Substitutions in a nanobody against a head-tail adaptor protein

Target, head-tail adaptor protein: MTNTLNGWEVPLTLKRIKQSIIDGDSVKTEEIINFQGVFQPLRDDQLQFKPEGQRSWSWYWIHAKAGTLNLQTQDKIEFQGTRYKVMSVKDYSLYGYIEYQVILDYE

Starting nanobody, numbered sequentially along the chain: DVQLQESGGGSVQAGGSLTLSCTASGLTYGLYVTGWYRQAPGKERELIATISNIGDINYKDSVQGRFIITRDNTGDNTKSTVTLQMNRLKPEDTAVYYCNTLNLGYGRETWGQGTRVTVSS

Predicted structure:
């Protein structure tokens, strides 16, 4: 992937389902937030540390600048028409970033 | 493996300046953040400045405006030099200064051995 000076980052979209009660009915709404992040696949030497049943999944990390938004596990991220699911969050905010590990979401 | 070499420490009178350097070698593909920490006698090590290989910079409030962190990335993707220019030094800046580099993709930190800075009044 070729990037500009700021452009290790790519455009990403958070799609989060929120539930609320309106007139006694459960209603689902979709929160859509666009953000920038560094999106990279996990390498083979990182995959070997995953549980055996998860090593064949398509794993990626996203690094986003701290303070821009707070993704949670199970959040859905779209990139170039493909959906990914957040599996873990690691706080590197002392270094200015939050790291998310995501998998390709086949739902 | 990543290796770090620090230099530039020494003694200076209050109000003076010093420049610390941290040269990293063995860098691989990925997002890296280089940070300067310091540890004064009897105190915990504290992070004071960071710079990423894509240019994002953060400072602790106590050094903001006095210290300048910069990065020189030559044409060799496996090496980087990060510089901390320390201006208007105060006796409370006396500490051992450490650089570290964090590869965010691996979560792996590499630490320098430290360089001593002494600021006398």
């Amino acid at each position: 992937m070729t990037n500009t000076l700021n452009g290790w980052e790519v455009p990403l979209t958070l799609k989060r389902i929120k539930q609320s009660i309106i007139d006694g009915d459960s209603v689902k709404t979709e929160e859509i937030i666009n953000f920038q992040g560094v999106f990279q696949p996990l390498r083979d030497d990182q995959l070997q540390f995953k549980p055996e049943g998860q090593r064949s999944w398509s794993w990626y990390w996203i690094h986003a600048k701290a303070g821009t938004l707070n993704l949670q596990t199970q959040d859905k991220i779209e990139f170039q028409g493909t959906r990914y699911k957040v599996m873990s969050v690691k706080d590197y905010s002392l270094y200015g970033y939050i790291e998310y590990q995501v998998i390709l979401d086949y739902e | 493996d990543v290796q770090l070499q620090e230099s530039g420490g020494g003694s200076v009178q209050a109000g003076g300046s010093l420049t610390l350097s941290c040269t990293a070698s063995g860098l691989t593909y990925g997002l890296y953040v280089t940070g300067w920490y310091r540890q004064a006698p009897g105190k915990e090590r504290e992070l004071i400045a960071t710079i990423s290989n894509i240019g994002d910079i953060n400072y602790k409030d106590s050094v903001q405006g006095r210290f300048i962190i910069t990065r020189d990335n030559t044409g060799d993707n496996t090496k980087s030099t990060v510089t901390l220019q320390m201006n208007r030094l105060k006796p409370e800046d006396t500490a051992v200064y450490y650089c570290n580099t964090l590869n965010l993709g691996y979560g792996r930190e590499t630490w320098g051995q430290g360089t001593r800075v002494t600021v006398s009044s």

All structures and effects described here came from computational prediction, and none was measured.

Mutant 1. Taken as a pair, Y29N/L31T appeared to disfavor predicted binding. In the starting binder's CDR1, Y29 rested against target W8, and L31 against target H63 and Y97. Smaller polar side chains may have given up too much of that nonpolar contact, but the mutant could not be placed reliably on the target.

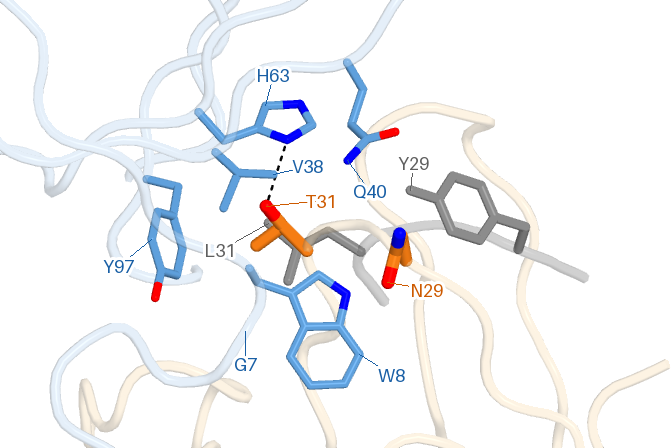
L31T and Y29N near target W8, Q40, H63 and Y97, with old side chains gray, new ones orange and target residues blue. Only one of the repeated predictions is pictured each time, with dashes for its possible hydrogen bonds; a bond that most other predictions lack is treated as absent in the text.

Mutant 2. L31M/L104Y/G105Y seemed to diminish predicted affinity. In CDR3, L104 had nestled among target H63, Y92 and Y97, while the G105 backbone hydrogen-bonded to target Q46. Two added rings could have crowded this region, though the pose was uncertain and the CDR1 methionine may also have contributed.

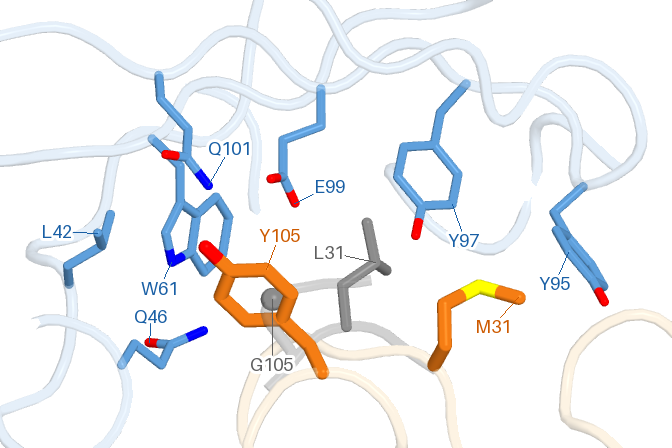
G105Y and L31M with target Q46, W61, Y95 and Y97.

Mutant 3. Variant Y29V/G30I/I54S was predicted to be affinity-lowering. Binder Y29 and the CDR2 residue I54 had both leaned on target W8, which G30 only grazed. Shrinking both larger residues plausibly left that tryptophan less covered, although no dependable complex emerged to show it.

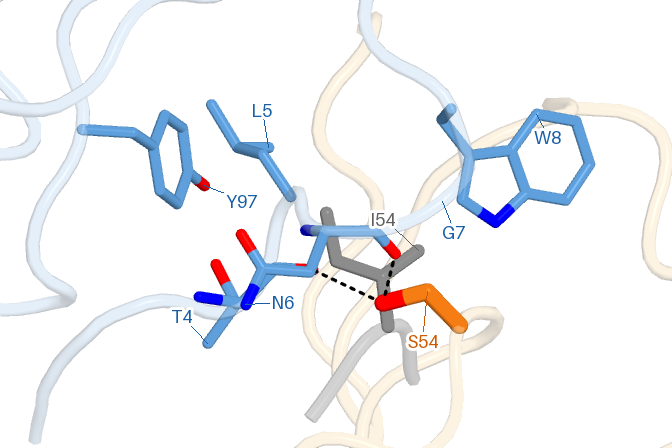
I54S with target N6, W8 and Y97.

Mutant 4. T50M/S52L/D56Q was evaluated for its effect on binding, and the computed call was unfavorable. In CDR2, T50 had contacted target Y95, S52 and D56 had hydrogen-bonded to target Y97, and D56 had formed a salt bridge with target K65. Leucine cannot make serine's side-chain hydrogen bond and glutamine lacks aspartate's charge, so lost polar pairing was one possible cause. The new arrangement remained unresolved.

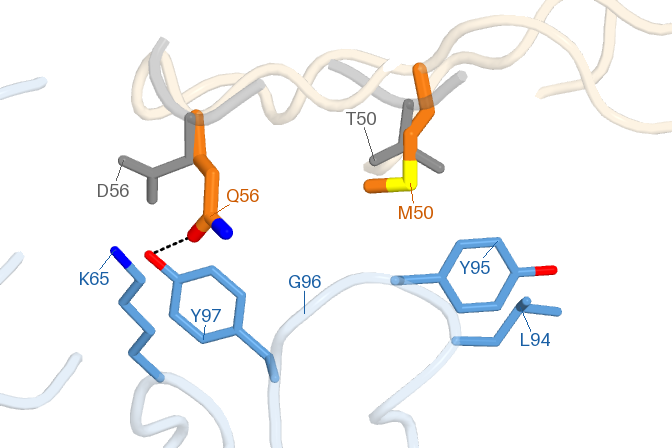
D56Q and T50M with target K65, Y95 and Y97.

Mutant 5. Carrying I54L/R108E, the binder formed a predicted interaction stronger than that of the running best, still the starting design. R108 in CDR3 had made no steady contact, whereas E108 formed a salt bridge with target R43. Binder position 54 moved from target W8 to E9, and binder Y106 traded its hydrogen bond to R43 for one to the target P41 backbone. Binder V33 and L102 lost contact with target Y97 and Y92, respectively. Offering an acid to an arginine was a plausible source of the gain, though neither substitution was tested alone. Both were carried forward.

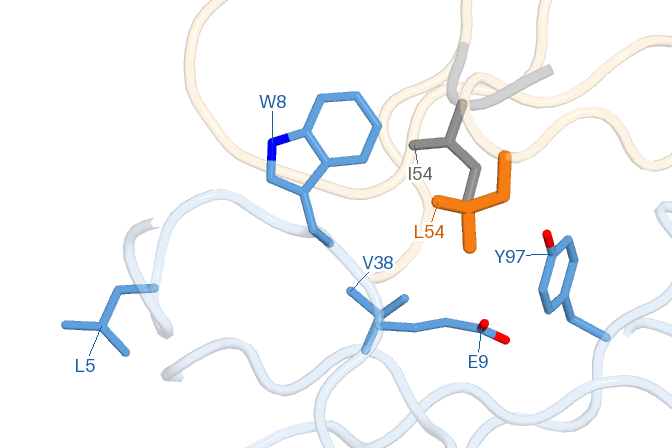
I54L with target W8, E9 and Y97.

Mutant 6. Taken together, Y29S/G30Y/Y106S appeared to disfavor predicted binding strongly. Binder Y29 and G30 now only brushed target N6 and Q40, but Y106 lay against target R43 and Q46 besides bonding to P41. Serine could hardly span the same surface. With no trustworthy pose, the CDR1 substitutions remained suspects too.

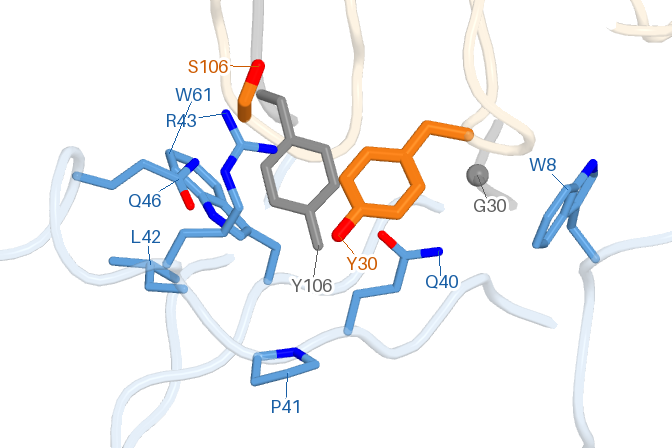
Y106S and G30Y with target W8, Q40, P41, R43 and Q46.

Mutant 7. G30N/L104N seemed to diminish predicted affinity sharply, leaving the binder's position in doubt. Asparagine is close to leucine in size but polar, and it probably suited the rings of target H63, Y92 and Y97 less well. Replacing G30 may also have restricted the CDR1 backbone.

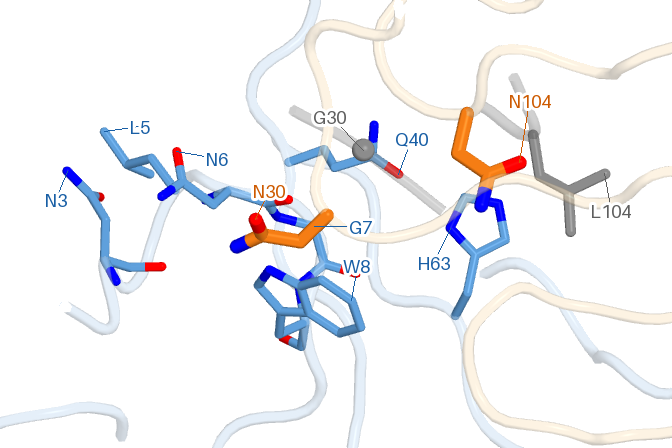
L104N and G30N, laid onto the earlier design's pose, with target N6, W8, Q40 and H63.

Mutant 8. Variant T50L/N103T was classed as affinity-lowering in the prediction. Binder T50 had sat against target Y95, while N103 in CDR3 had scarcely reached target Q40. Leucine may have been too large beside Y95, but these few contacts and an unsettled pose did not explain the result.

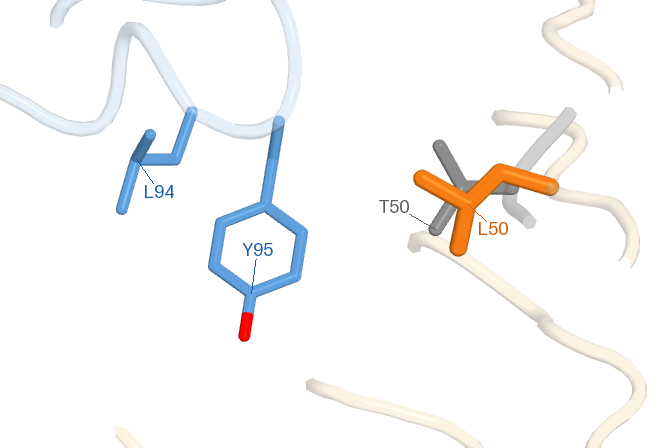
T50L with target L94 and Y95.

Mutant 9. For L54N/G105Y/E108D, the computed call on binding was strongly unfavorable. Binder L54 had touched target E9, the G105 backbone had bonded to target Q46 and W61, and E108 had paired with target R43. Aspartate keeps the charge with less reach, and tyrosine adds bulk where the backbone approached closely. Either might have mattered, but the model found no convincing placement.

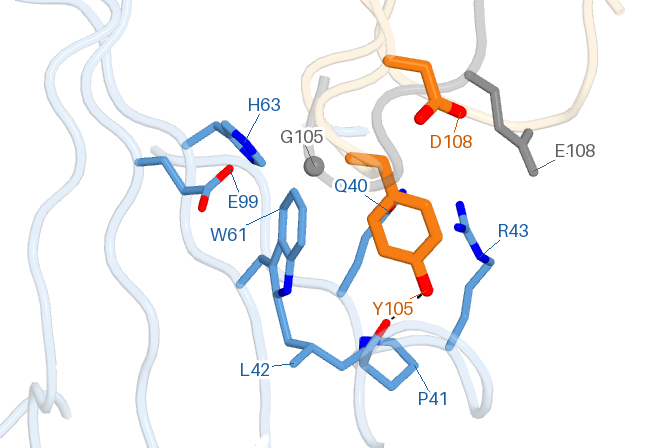
G105Y and E108D with target Q40, R43 and W61.

Mutant 10. With G30H/Y106Q, the predicted interaction was weaker than that of the running best, and its geometry was unclear. Glutamine can form hydrogen bonds but lacks the flat ring that binder Y106 laid against target R43 and Q46. The histidine also filled a position where glycine had made only slight contact, so the causes could not be separated.

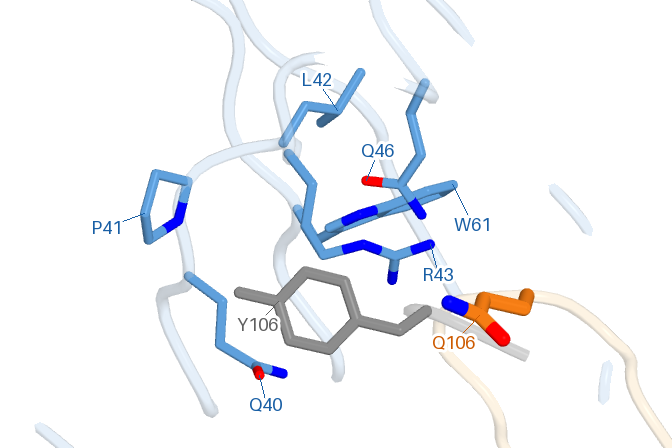
Y106Q with target P41, R43 and Q46.

Mutant 11. Taken as a pair, T50L/G105L appeared to disfavor predicted binding heavily. The drop was larger than when T50L accompanied N103T, which cast suspicion on position 105. Glycine allows backbone angles and close approaches that leucine does not, and the bonds to target Q46 and W61 may have depended on that. No reliable structure was available to check.

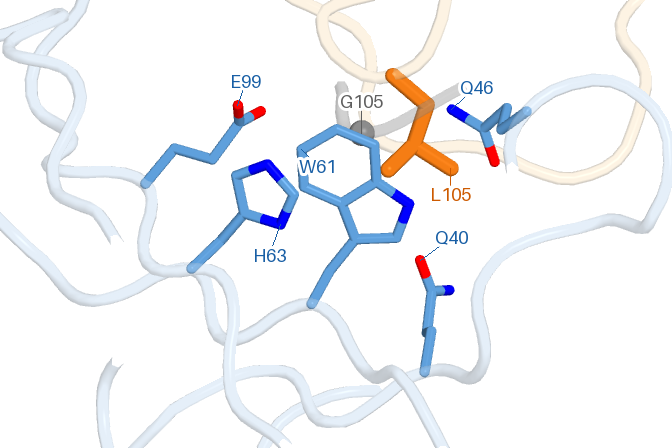
G105L with target Q46, W61 and H63.

Mutant 12. G30S/D56S/G105L seemed to diminish predicted affinity greatly, again without a well-defined complex. Serine removed the charge with which binder D56 had engaged target K65. The large loss shared with the previous mutant also fitted a need for glycine at binder position 105, although G105L was never isolated.

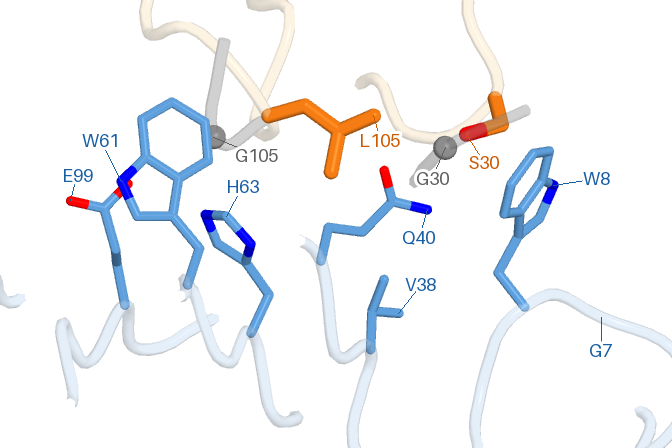
G105L and G30S with target W8, Q40, W61 and H63.

Mutant 13. Variant Y29N/L31T/G55D was predicted to be affinity-enhancing. Where Y29 had only skimmed the target, N29 rested on W8 and Q40 and hydrogen-bonded to Q40. T31 gave up leucine's contact with target V38, kept those with H63 and Y97, and added a hydrogen bond to H63. Position 55 in CDR2 made no steady contact before or after.

The pose shifted as well. Binder S52 switched its hydrogen bond from target Y97 to the Y95 backbone, L54 left target E9 for K65, D56 met target Y95, and framework Y37 lost its bond to Y95. The same CDR1 pair had fared worse in mutant 1, so its effect apparently depended on G55D, the earlier I54L/R108E, or both. All three substitutions joined the running best.

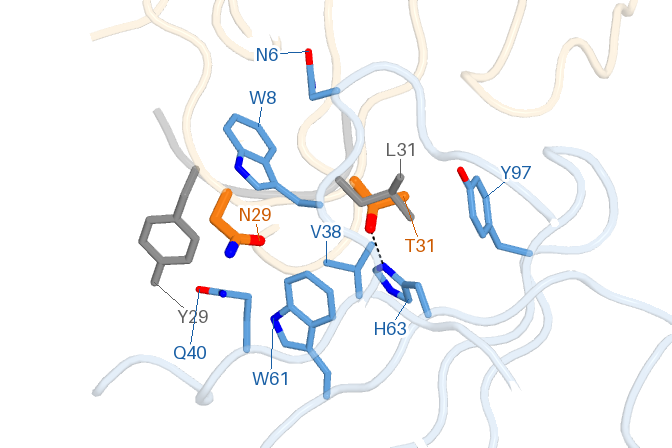
L31T and Y29N with target W8, V38, Q40, H63 and Y97.

Mutant 14. L27F/D56Y was assessed for its effect on binding, and the computed call was favorable. In the shifted pose, binder D56 lay against target Y95 and G96, no longer paired with K65. Y56 met the same two residues, and a ring may have covered them better than a carboxylate. In CDR1, L27 had grazed target N6 and W8, and F27 grazed only W8. The contacts thus changed too little to establish the cause. Both substitutions were kept.

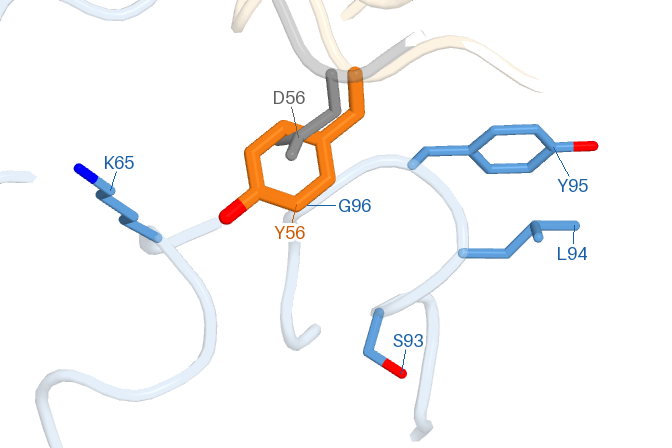
D56Y with target K65, Y95 and G96.

Mutant 15. Bearing T31P/N58F/G105S, the binder formed a predicted interaction far weaker than that of the running best. T31 had hydrogen-bonded to target H63, N58 in CDR2 to the target L94 backbone, and G105 through its own backbone to target Q46. The first two replacements removed polar side chains and the third reduced flexibility, so all three bonds were at risk. The resulting pose was too uncertain to say which broke.

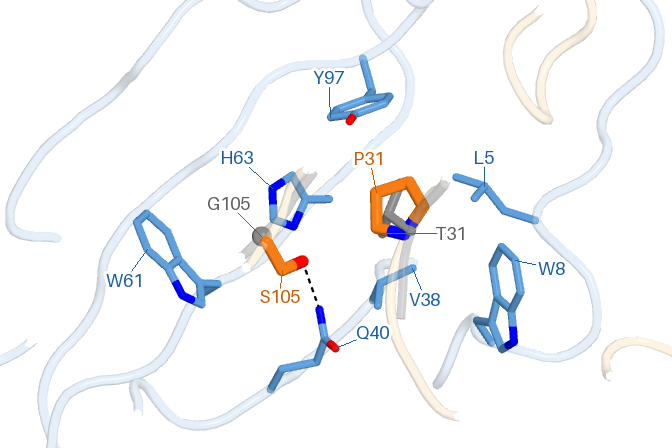
T31P and G105S with target Q40, W61, H63 and Y97.

Mutant 16. Taken together, G30M/T31F appeared to disfavor predicted binding markedly, and the binder had no clear placement. G30 had lightly touched target W8, V38 and W61, while T31 fitted against target H63 and Y97. Two large side chains probably overfilled this space, and phenylalanine had no hydroxyl to offer H63.

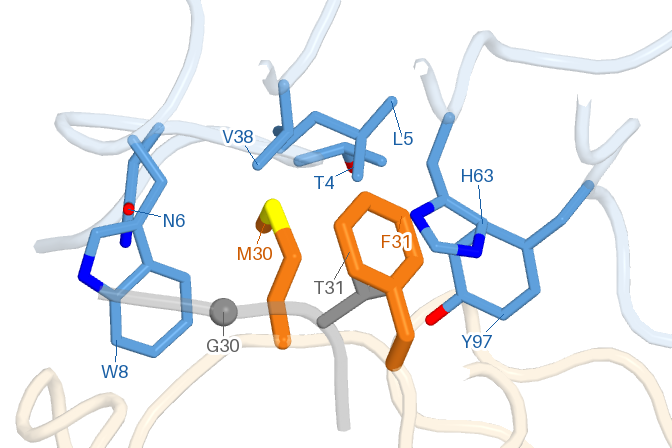
T31F and G30M with target W8, V38, H63 and Y97.

Mutant 17. V33L/S52A/Y106F seemed to reduce predicted affinity steeply, although each substitution was chemically modest. V33 in CDR1 and S52 had both contacted target Y95. The mutant enlarged the valine and removed hydroxyls from S52 and Y106, the residues bonded to the target backbone at Y95 and P41. Those bonds may have been important, though no credible pose confirmed their loss.

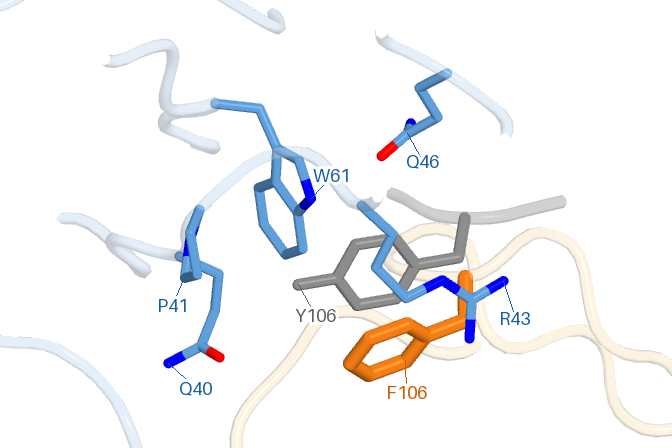
Y106F, laid onto the earlier design's pose, with target P41, R43, Q46 and W61.

Mutant 18. Variant Y56Q/L104Y/Y106R was predicted to be strongly affinity-lowering. It took away the binder ring lying on target Y95 and G96, enlarged L104 amid target H63, Y92, Y95 and Y97, and put a positive charge where Y106 had met target R43. Lost contact, crowding and repulsion were all possible, and the poorly defined complex could not distinguish them.

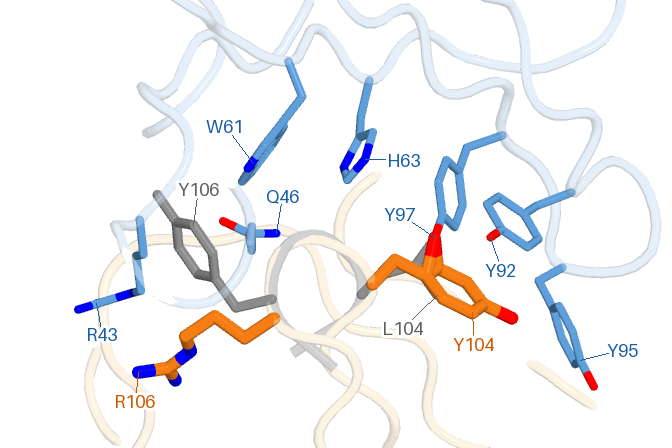
L104Y and Y106R with target R43, H63, Y92, Y95 and Y97.

Mutant 19. For N53L/Y106E, the computed call on binding was strongly unfavorable. E106 kept contact with target R43 and formed a salt bridge with it, but lost tyrosine's hydrogen bond to target P41 and its contacts with Q46 and W61. In CDR2, N53 had rested on target N6, whereas L53 only brushed N6 and Y97. The new charge pair apparently could not make up for the contacts lost at the two positions.

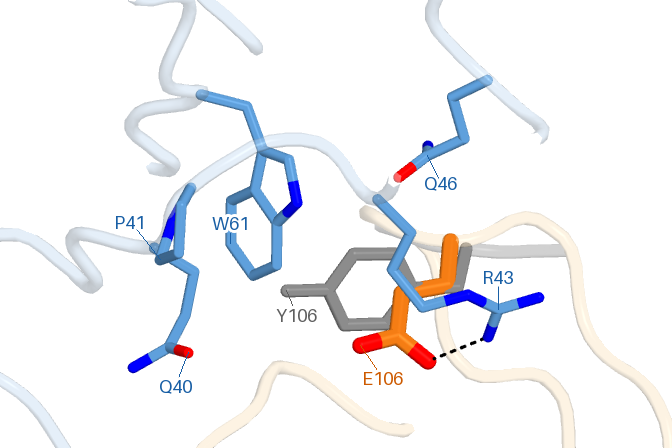
Y106E with target P41, R43, Q46 and W61.

The best design overall was mutant 14, which carried L27F/Y29N/L31T/I54L/G55D/D56Y/R108E. It had a confidently modelled interface and was predicted to bind far better than the starting nanobody.

Final sequence: DVQLQESGGGSVQAGGSLTLSCTASGFTNGTYVTGWYRQAPGKERELIATISNLDYINYKDSVQGRFIITRDNTGDNTKSTVTLQMNRLKPEDTAVYYCNTLNLGYGEETWGQGTRVTVSS

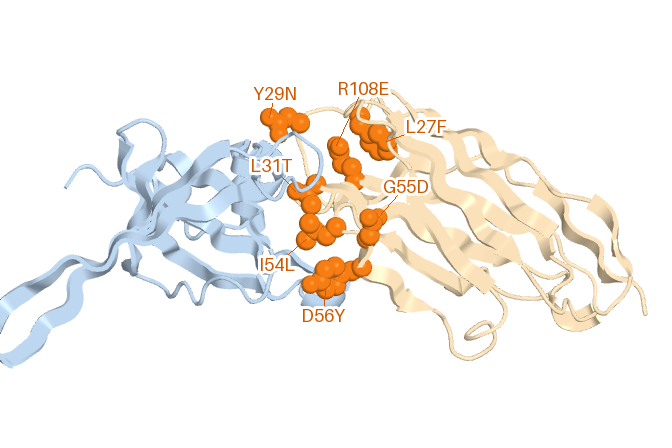
The whole final complex, with the target pale blue, the binder pale orange and side chains that differ from the start as orange spheres.

Because substitutions always came in groups, the preferences at single positions are inferences. The predictions favored covering the target's aromatic patch of H63, Y92, Y95 and Y97 with leucine at binder position 104, supported by valine at 33, leucine at 54 and tyrosine at 56. Small polar binder residues supplied hydrogen bonds around it: N29 to target Q40, T31 to H63, S52 to the Y95 backbone and N58 to the L94 backbone. The target's N6 to W8 loop was met by binder N29, N53 and framework N77.

In CDR3, the predictions favored glycine at 105 for a backbone bond to target Q46, tyrosine at 106 to reach target P41, R43, Q46 and W61, and glutamate at 108 opposite R43. They disfavored every mutant that replaced binder G30, T50, L104, G105 or Y106. The changes to avoid therefore appear to be adding bulk at the two glycines, stripping hydroxyls that bond to the target, and trading the broad contact of Y106 for a single salt bridge.